# Fitting a helical minibinder to a charged and greasy surface

How does a binder cover exposed hydrocarbon while satisfying the charges around it? This site on a bacterial flavin reductase-like domain-containing protein poses that problem, setting leucines and valines among mostly acidic neighbours.

Target sequence: MTGYHSYEPAAGHRLAHDPLNAIIAPRPIGWISTVSDDGVRNLAPYSFFNLFNYSPPIIGFASIGWKDTVANAKSTGEFVWNLATEAIGEQMNQTSAALPADVDEFDHAGLTAVDSDLVRPSRVAQSPVNFECLVTEAFQLRSAAGESVDTWMVLGEVVKVHISTALLGDDLTYDTARPRPLLRAGGKGDYFIPSDEHHLYMERPQPMTR

Starting binder: GIEELEAEIAELTAIIKGITAEVRKLLIELLRSGGNDERMEELEAEIKALRKIDRALREERVAVRKELKREKAQ

Backbone model:
Amino acid sequence: MTGYHSYEPAAGHRLAHDPLNAIIAPRPIGWISTVSDDGVRNLAPYSFFNLFNYSPPIIGFASIGWKDTVANAKSTGEFVWNLATEAIGEQMNQTSAALPADVDEFDHAGLTAVDSDLVRPSRVAQSPVNFECLVTEAFQLRSAAGESVDTWMVLGEVVKVHISTALLGDDLTYDTARPRPLLRAGGKGDYFIPSDEHHLYMERPQPMTR
Amino acid sequence: GIEELEAEIAELTAIIKGITAEVRKLLIELLRSGGNDERMEELEAEIKALRKIDRALREERVAVRKELKREKAQ
């Protein structure tokens, strides 16, 4: 028989593994640094992350479960996004470990914290791109039935951008693939890195002006 | 003593809250100042200056909290 494998999520997918994270992929990584009122630093990656507006620039990440990143971002109103690259991928992965609350993820992963210009959370020195952000919204997701879901969304406006000059050409352009960013795929630890070999250019159609 | 250390922590906390509120106000003004480069530079410099003061106060509060913990353990 030809056609579709169709299922209602509430009834199960009837596949070897839940395919949703492999289908909605590859995803940019939200590698988020925060700090508590008491000065406890936190650094953790989130694979539910993207740009949602560009003027003004607004980014967002979702945390499955109430974690220190969400608690700090909501209570202080500030966070920093750091680009995760292949060169620091192992260190980024170490920041995802379940650690005691008093363990500093920067120290655990062997990363250096650098002061931000406008917000309290530190930037990752080894990351070539950082965004300093002010939280605009922080809220718990709800199902279509109106029930609370154990996932929190945090949106932030970018108020300062840091880009390593090594990523800029003489024409001051930023190339998506040049920093070798890690993109999250399905599976337990699958990632992709953009490559020029797989680049596709598609010009946006002209408006219909009748 | 203990009471004096607790009073110092409370005072530092109140000052820190005031600075936090002022920085947030300046950040909102910065976001509204697009197209006025001179004003934006002034605001960023003031924010950086306040963040340095804030960091120093938070570091002092940590030190006072450590001293309080030692006093309570005697």

The structures and the direction of every change in binding are computed predictions, unconfirmed by experiment.

The 74-residue binder presents two helices. The first lies against target L118, L134 and V159, while the second follows the target loop from D115 to R120 and reaches target D37 and D38. Each variant is made from, and compared with, the best design so far.

## 1. R51V

What happens when R51V shortens an arginine on the second helix? The variant is about level by the score and is not kept. Arginine pairs with target E78, hydrogen-bonds to the L118 backbone and rests against V119 and R120; valine only touches L118. New backbone hydrogen bonds from binder R55 may compensate.

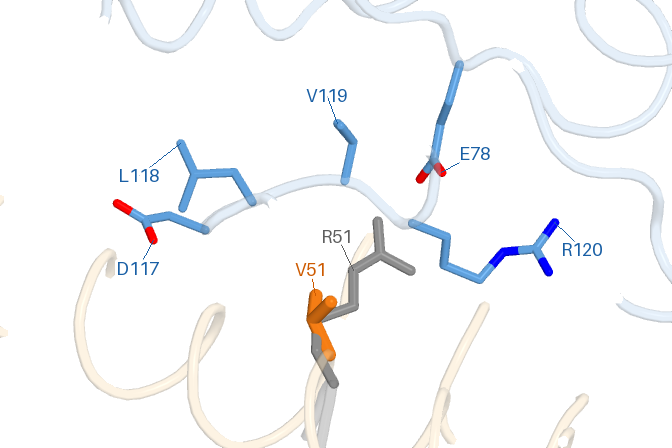
R51V near target E78 and L118, with the old side chain gray, the new one orange and target residues blue. Here and below, any dashes link polar atoms that lie close in one sampled model; only those that persist from model to model count as bonds in the text.

## 2. R51L

What about leucine there, R51L? It is superior by the score and is carried forward. Leucine also gives up arginine's polar bonds, but lies across target L118, V119 and R120. Its longer reach probably fills this space better than valine does.

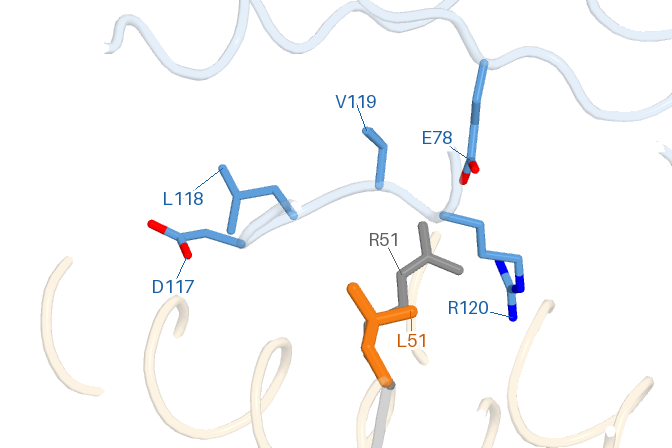
R51L beside target L118, V119 and R120.

## 3. I19D+L31W

How does the first helix take I19D+L31W? The variant is far inferior by the score. Binder I19 only grazes target R120, while L31 sits against target E157 and V159. Neither replacement can be placed reliably, so the contacts offer no explanation.

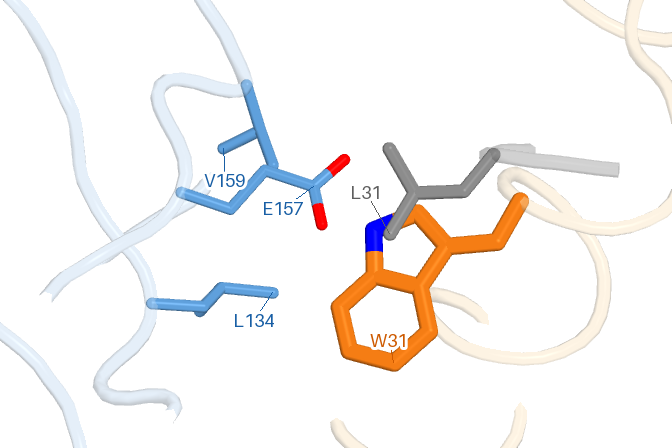
L31W near target L134, E157 and V159.

## 4. L27Y+R61H

What do the rings of L27Y+R61H do? By the score, the result is far inferior. Tyrosine keeps leucine's contacts with target L118 and L134 and adds hydrogen bonds, but binder L30 and L31 lose packing. Histidine drops arginine's bond to the target D37 backbone. Either edit could be responsible.

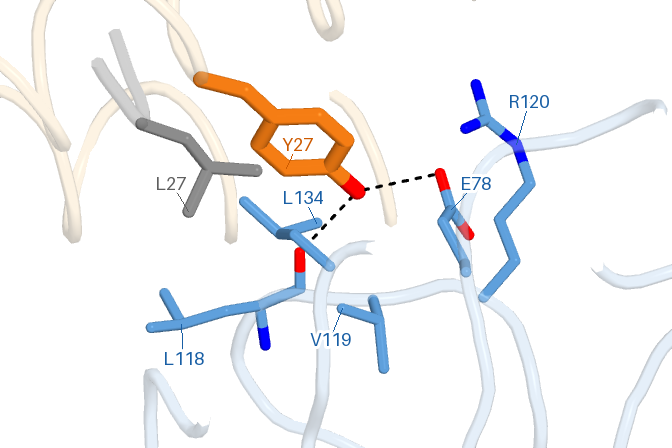
L27Y among target E78, L118 and L134.

## 5. I19V+R65K

Where does the conservative pair I19V+R65K lead? It is superior by the score, and both edits stay. Valine has no lasting target contact. Lysine preserves the salt bridge to target D38 and also nestles against it. Binder R61 and V62 now engage D38 too, and binder R24 pairs with target E78, so the benefit may be distributed.

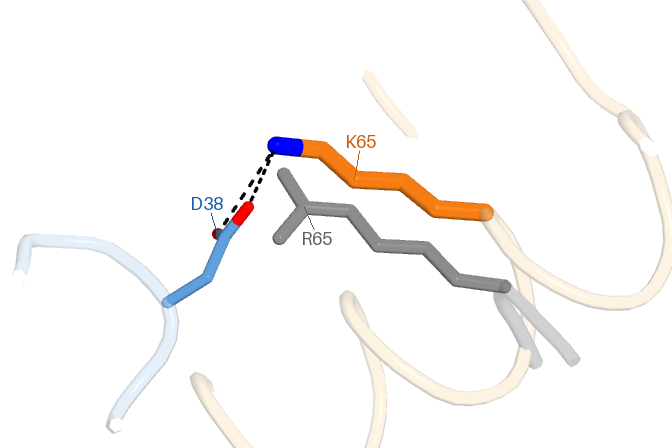
R65K beside target D38.

## 6. R24Y+L30F

How do the aromatics of R24Y+L30F fare? They are inferior by the score. Phenylalanine touches target L118 as leucine does, but tyrosine forfeits arginine's bonds to target E78 and the T76 backbone. That loss seems the likelier cause.

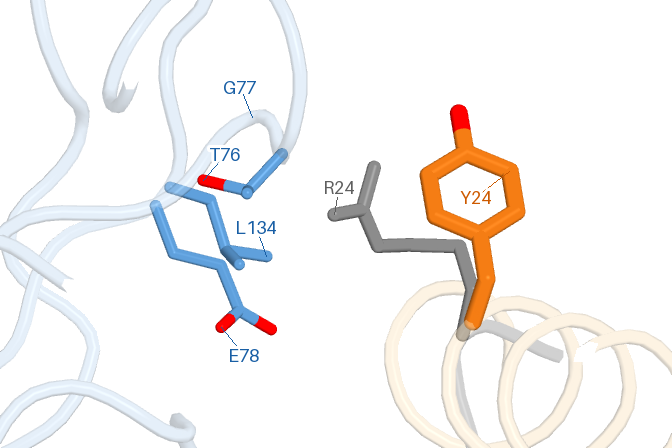
R24Y near target T76, G77 and E78.

## 7. L51S

What if L51S makes this side chain small and polar? The variant is far inferior by the score. Leucine's contacts with target L118 and V119 vanish, and serine finds no steady partner. This lone edit suggests that covering the loop matters greatly.

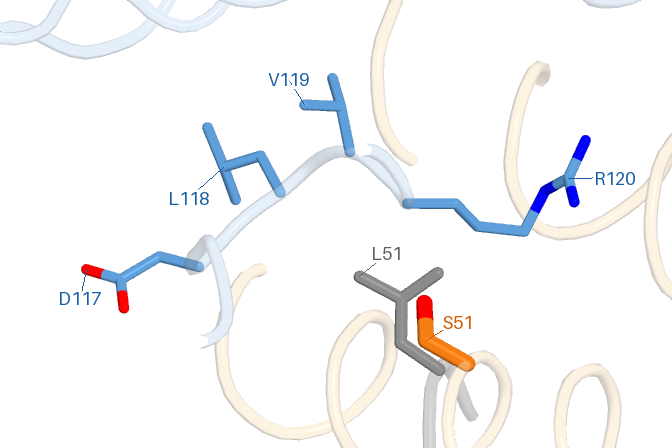
L51S beside target L118 and V119.

## 8. R58K+R61S

What follows when R58K+R61S replaces two arginines? The score rates it far inferior. Both arginines grip the backbone and carboxylate of target D37, and binder R61 also pairs with target D38. Serine reaches neither, while lysine is left near the positive charge of target R120. Charge alone apparently cannot replace this network.

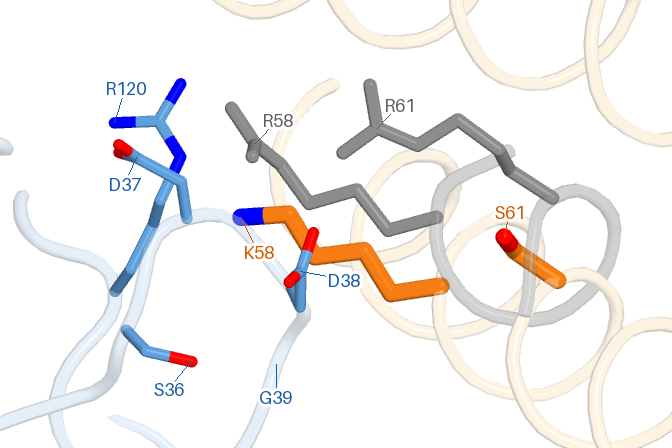
R58K+R61S near target D37, D38 and R120.

## 9. K48R+L51Y

How does K48R+L51Y compare? It is inferior by the score. Arginine retains lysine's salt bridge to target D117 but approaches positive K160. Tyrosine adds hydrogen bonds to target E78 and the L118 backbone, while binder R24 loses E78. New bonds may cost existing ones.

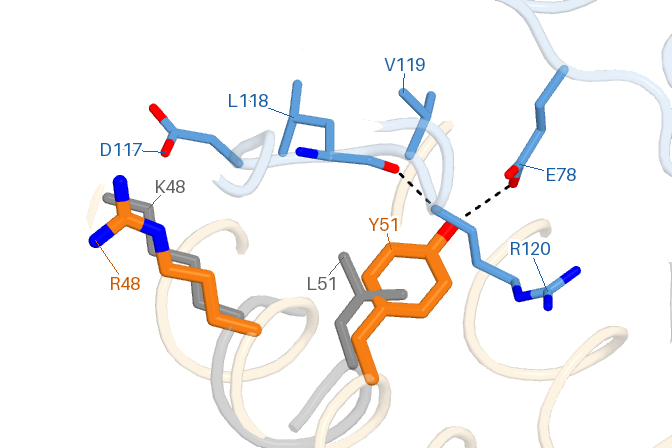
K48R+L51Y near target E78, D117 and L118.

## 10. L51F

And a ring without the hydroxyl, L51F? By the score, it is inferior. Phenylalanine keeps target L118 and V119 and adds R120, so the contacts do not explain the decline. Perhaps a flat ring fits less comfortably than branched leucine.

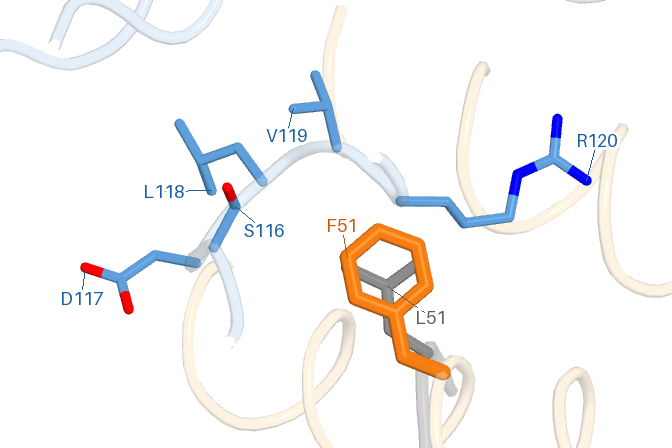
L51F along target S116 to R120.

## 11. L51Q+R61L

What comes of redistributing polarity with L51Q+R61L? The variant is far inferior by the score. Glutamine exchanges leucine's packing for a hydrogen bond to the target L118 backbone. Binder L61 abandons target D37 and D38, and binder R58 loses its salt bridge. Both regions plausibly contribute.

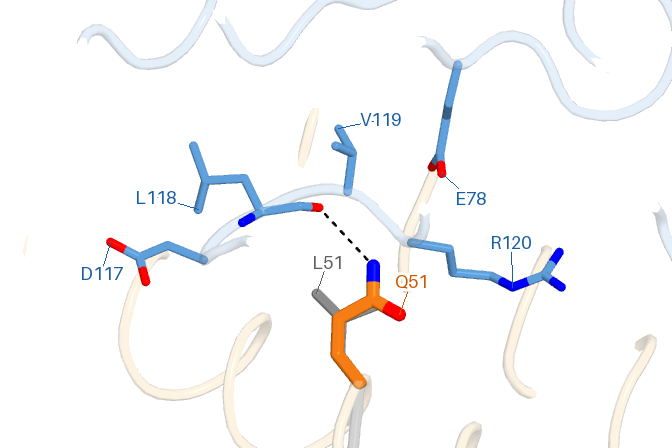
L51Q beside target L118 and V119.

## 12. V23R+L27I

What does V23R+L27I do on the first helix? It is superior by the score and becomes the best design so far. Where valine has no steady contact, arginine reaches target E78 and the L118 backbone, the partners binder R51 originally held. Isoleucine keeps target L118 and L134 and adds V159. Both edits look useful, though their shares cannot be separated.

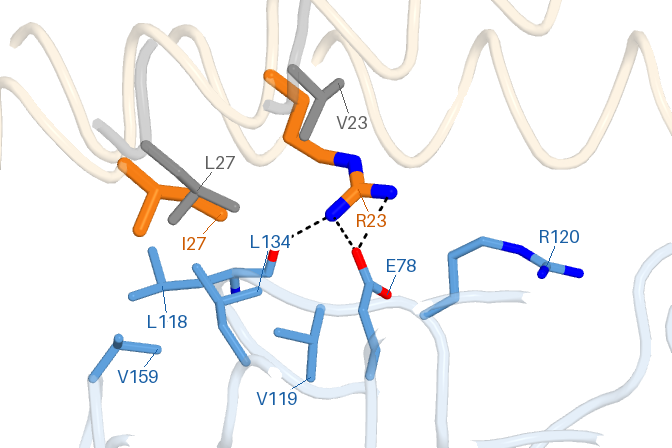
V23R+L27I among target E78, L118, L134 and V159.

## 13. R23T+I27Y

How do the same positions respond to R23T+I27Y? The result is far inferior by the score. Threonine loses arginine's bonds to target E78 and L118, presumably for lack of reach. Tyrosine still meets target L118 and L134 but gives up V159.

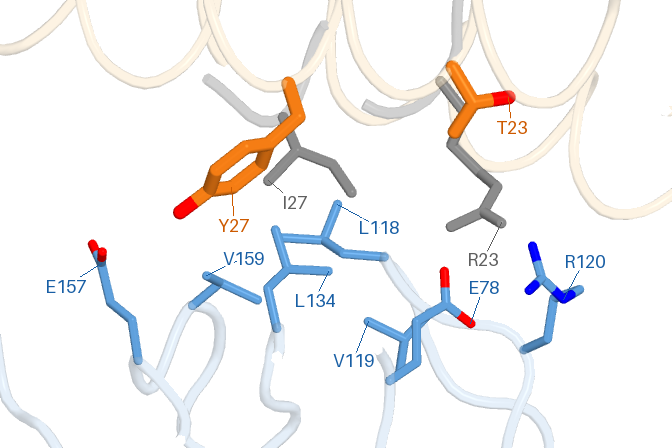
R23T+I27Y among target E78, L118, L134 and V159.

## 14. L51F

How does L51F behave with binder R23 and I27 present? It is again inferior by the score. The ring touches target D117 instead of L118, and binder K48 loses its salt bridge to D117, suggesting that the extra bulk disturbs a neighbour.

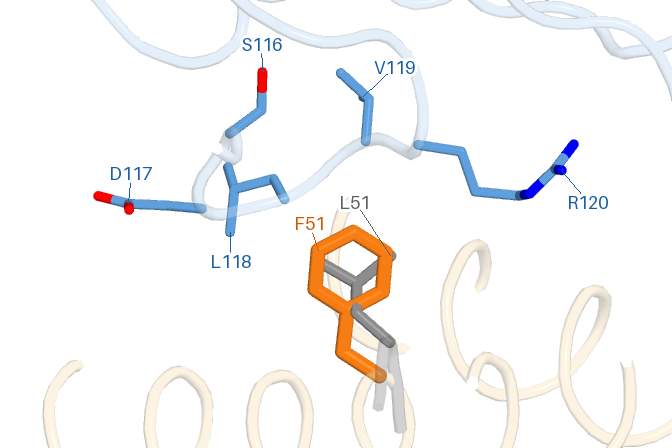
L51F beside target D117, L118, V119 and R120.

## 15. R23L+L51Y

What about R23L+L51Y? By the score, it is far inferior. Binder L23 has no stable contact, and tyrosine takes over hydrogen bonding to target E78 and the L118 backbone. A neutral hydroxyl cannot reproduce arginine's salt bridge, which may explain part of the drop.

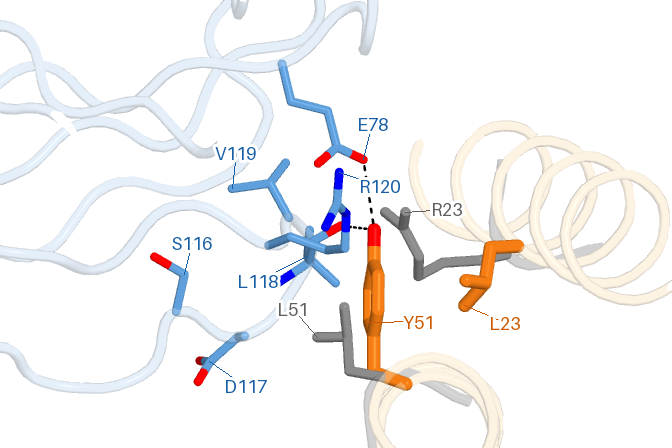
R23L+L51Y near target E78 and L118.

## 16. I47W+R61Y

How does the second helix take I47W+R61Y? The variant is far inferior by the score. Tryptophan keeps target L118 and adds D117. Tyrosine hydrogen-bonds to target D38 but surrenders arginine's salt bridges, and binder R24 lets go of target T76 and E78. The lost charge pairs probably outweigh the gains.

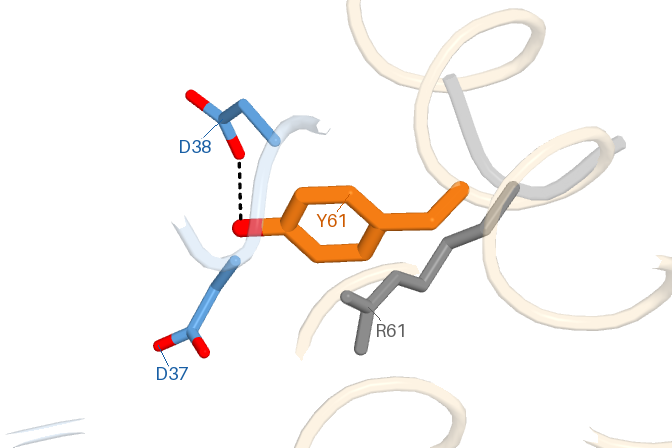
R61Y beside target D37 and D38.

## 17. R23W+I47K

What results from R23W+I47K? It is far inferior by the score. Tryptophan hydrogen-bonds to target E78 and the L118 backbone but lacks arginine's charge, and binder R24 also loses E78. Lysine trades isoleucine's packing against target L118 for a bond to the D117 backbone. Both exchanges may hurt.

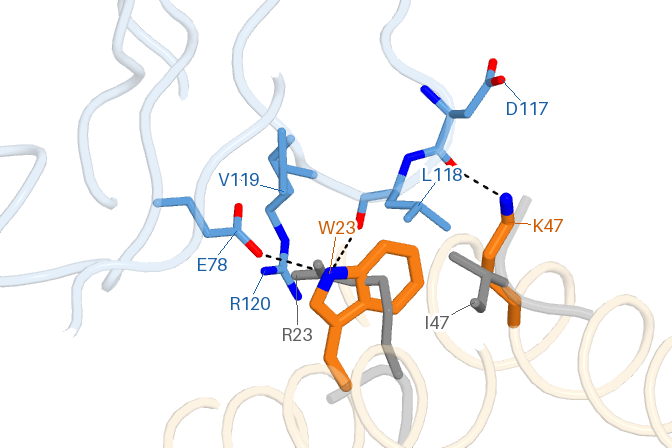
R23W+I47K near target E78, D117 and L118.

## What does this target want?

The best design overall carries I19V+V23R+L27I+R51L+R65K. It is far superior to the start by the score, and its interface is predicted with confidence.

Final binder: GIEELEAEIAELTAIIKGVTAERRKLIIELLRSGGNDERMEELEAEIKALLKIDRALREERVAVKKELKREKAQ

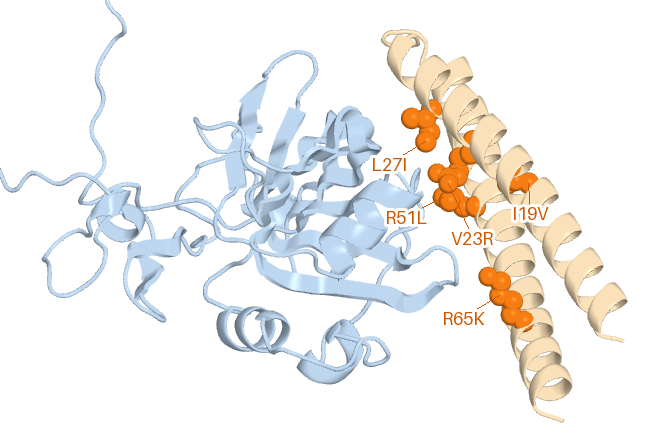
The final complex, with the target pale blue, the binder pale orange and side chains that differ from the start as orange spheres.

The predictions favor a centre of medium-sized aliphatic side chains. Binder I27, L30, I47 and L51 surround target L118, while binder I27 and L31 cover target V159. The clearest evidence is at binder position 51, where leucine outperforms arginine, valine, serine and phenylalanine.

Around that centre, they favor long, positive side chains facing acids: binder R23 and R24 at target E78, binder K48 and R55 at target D117 and D115, and binder R58, R61 and K65 along target D37 and D38. Binder E44 and D54 answer target K160 and R120.

They disfavor aromatic rings in the centre, small polar residues at binder position 51, and removal of the arginines at binder positions 23, 24, 58 and 61, although much of this evidence comes from paired edits. An added hydrogen bond appears to be poor compensation for lost packing or a broken salt bridge.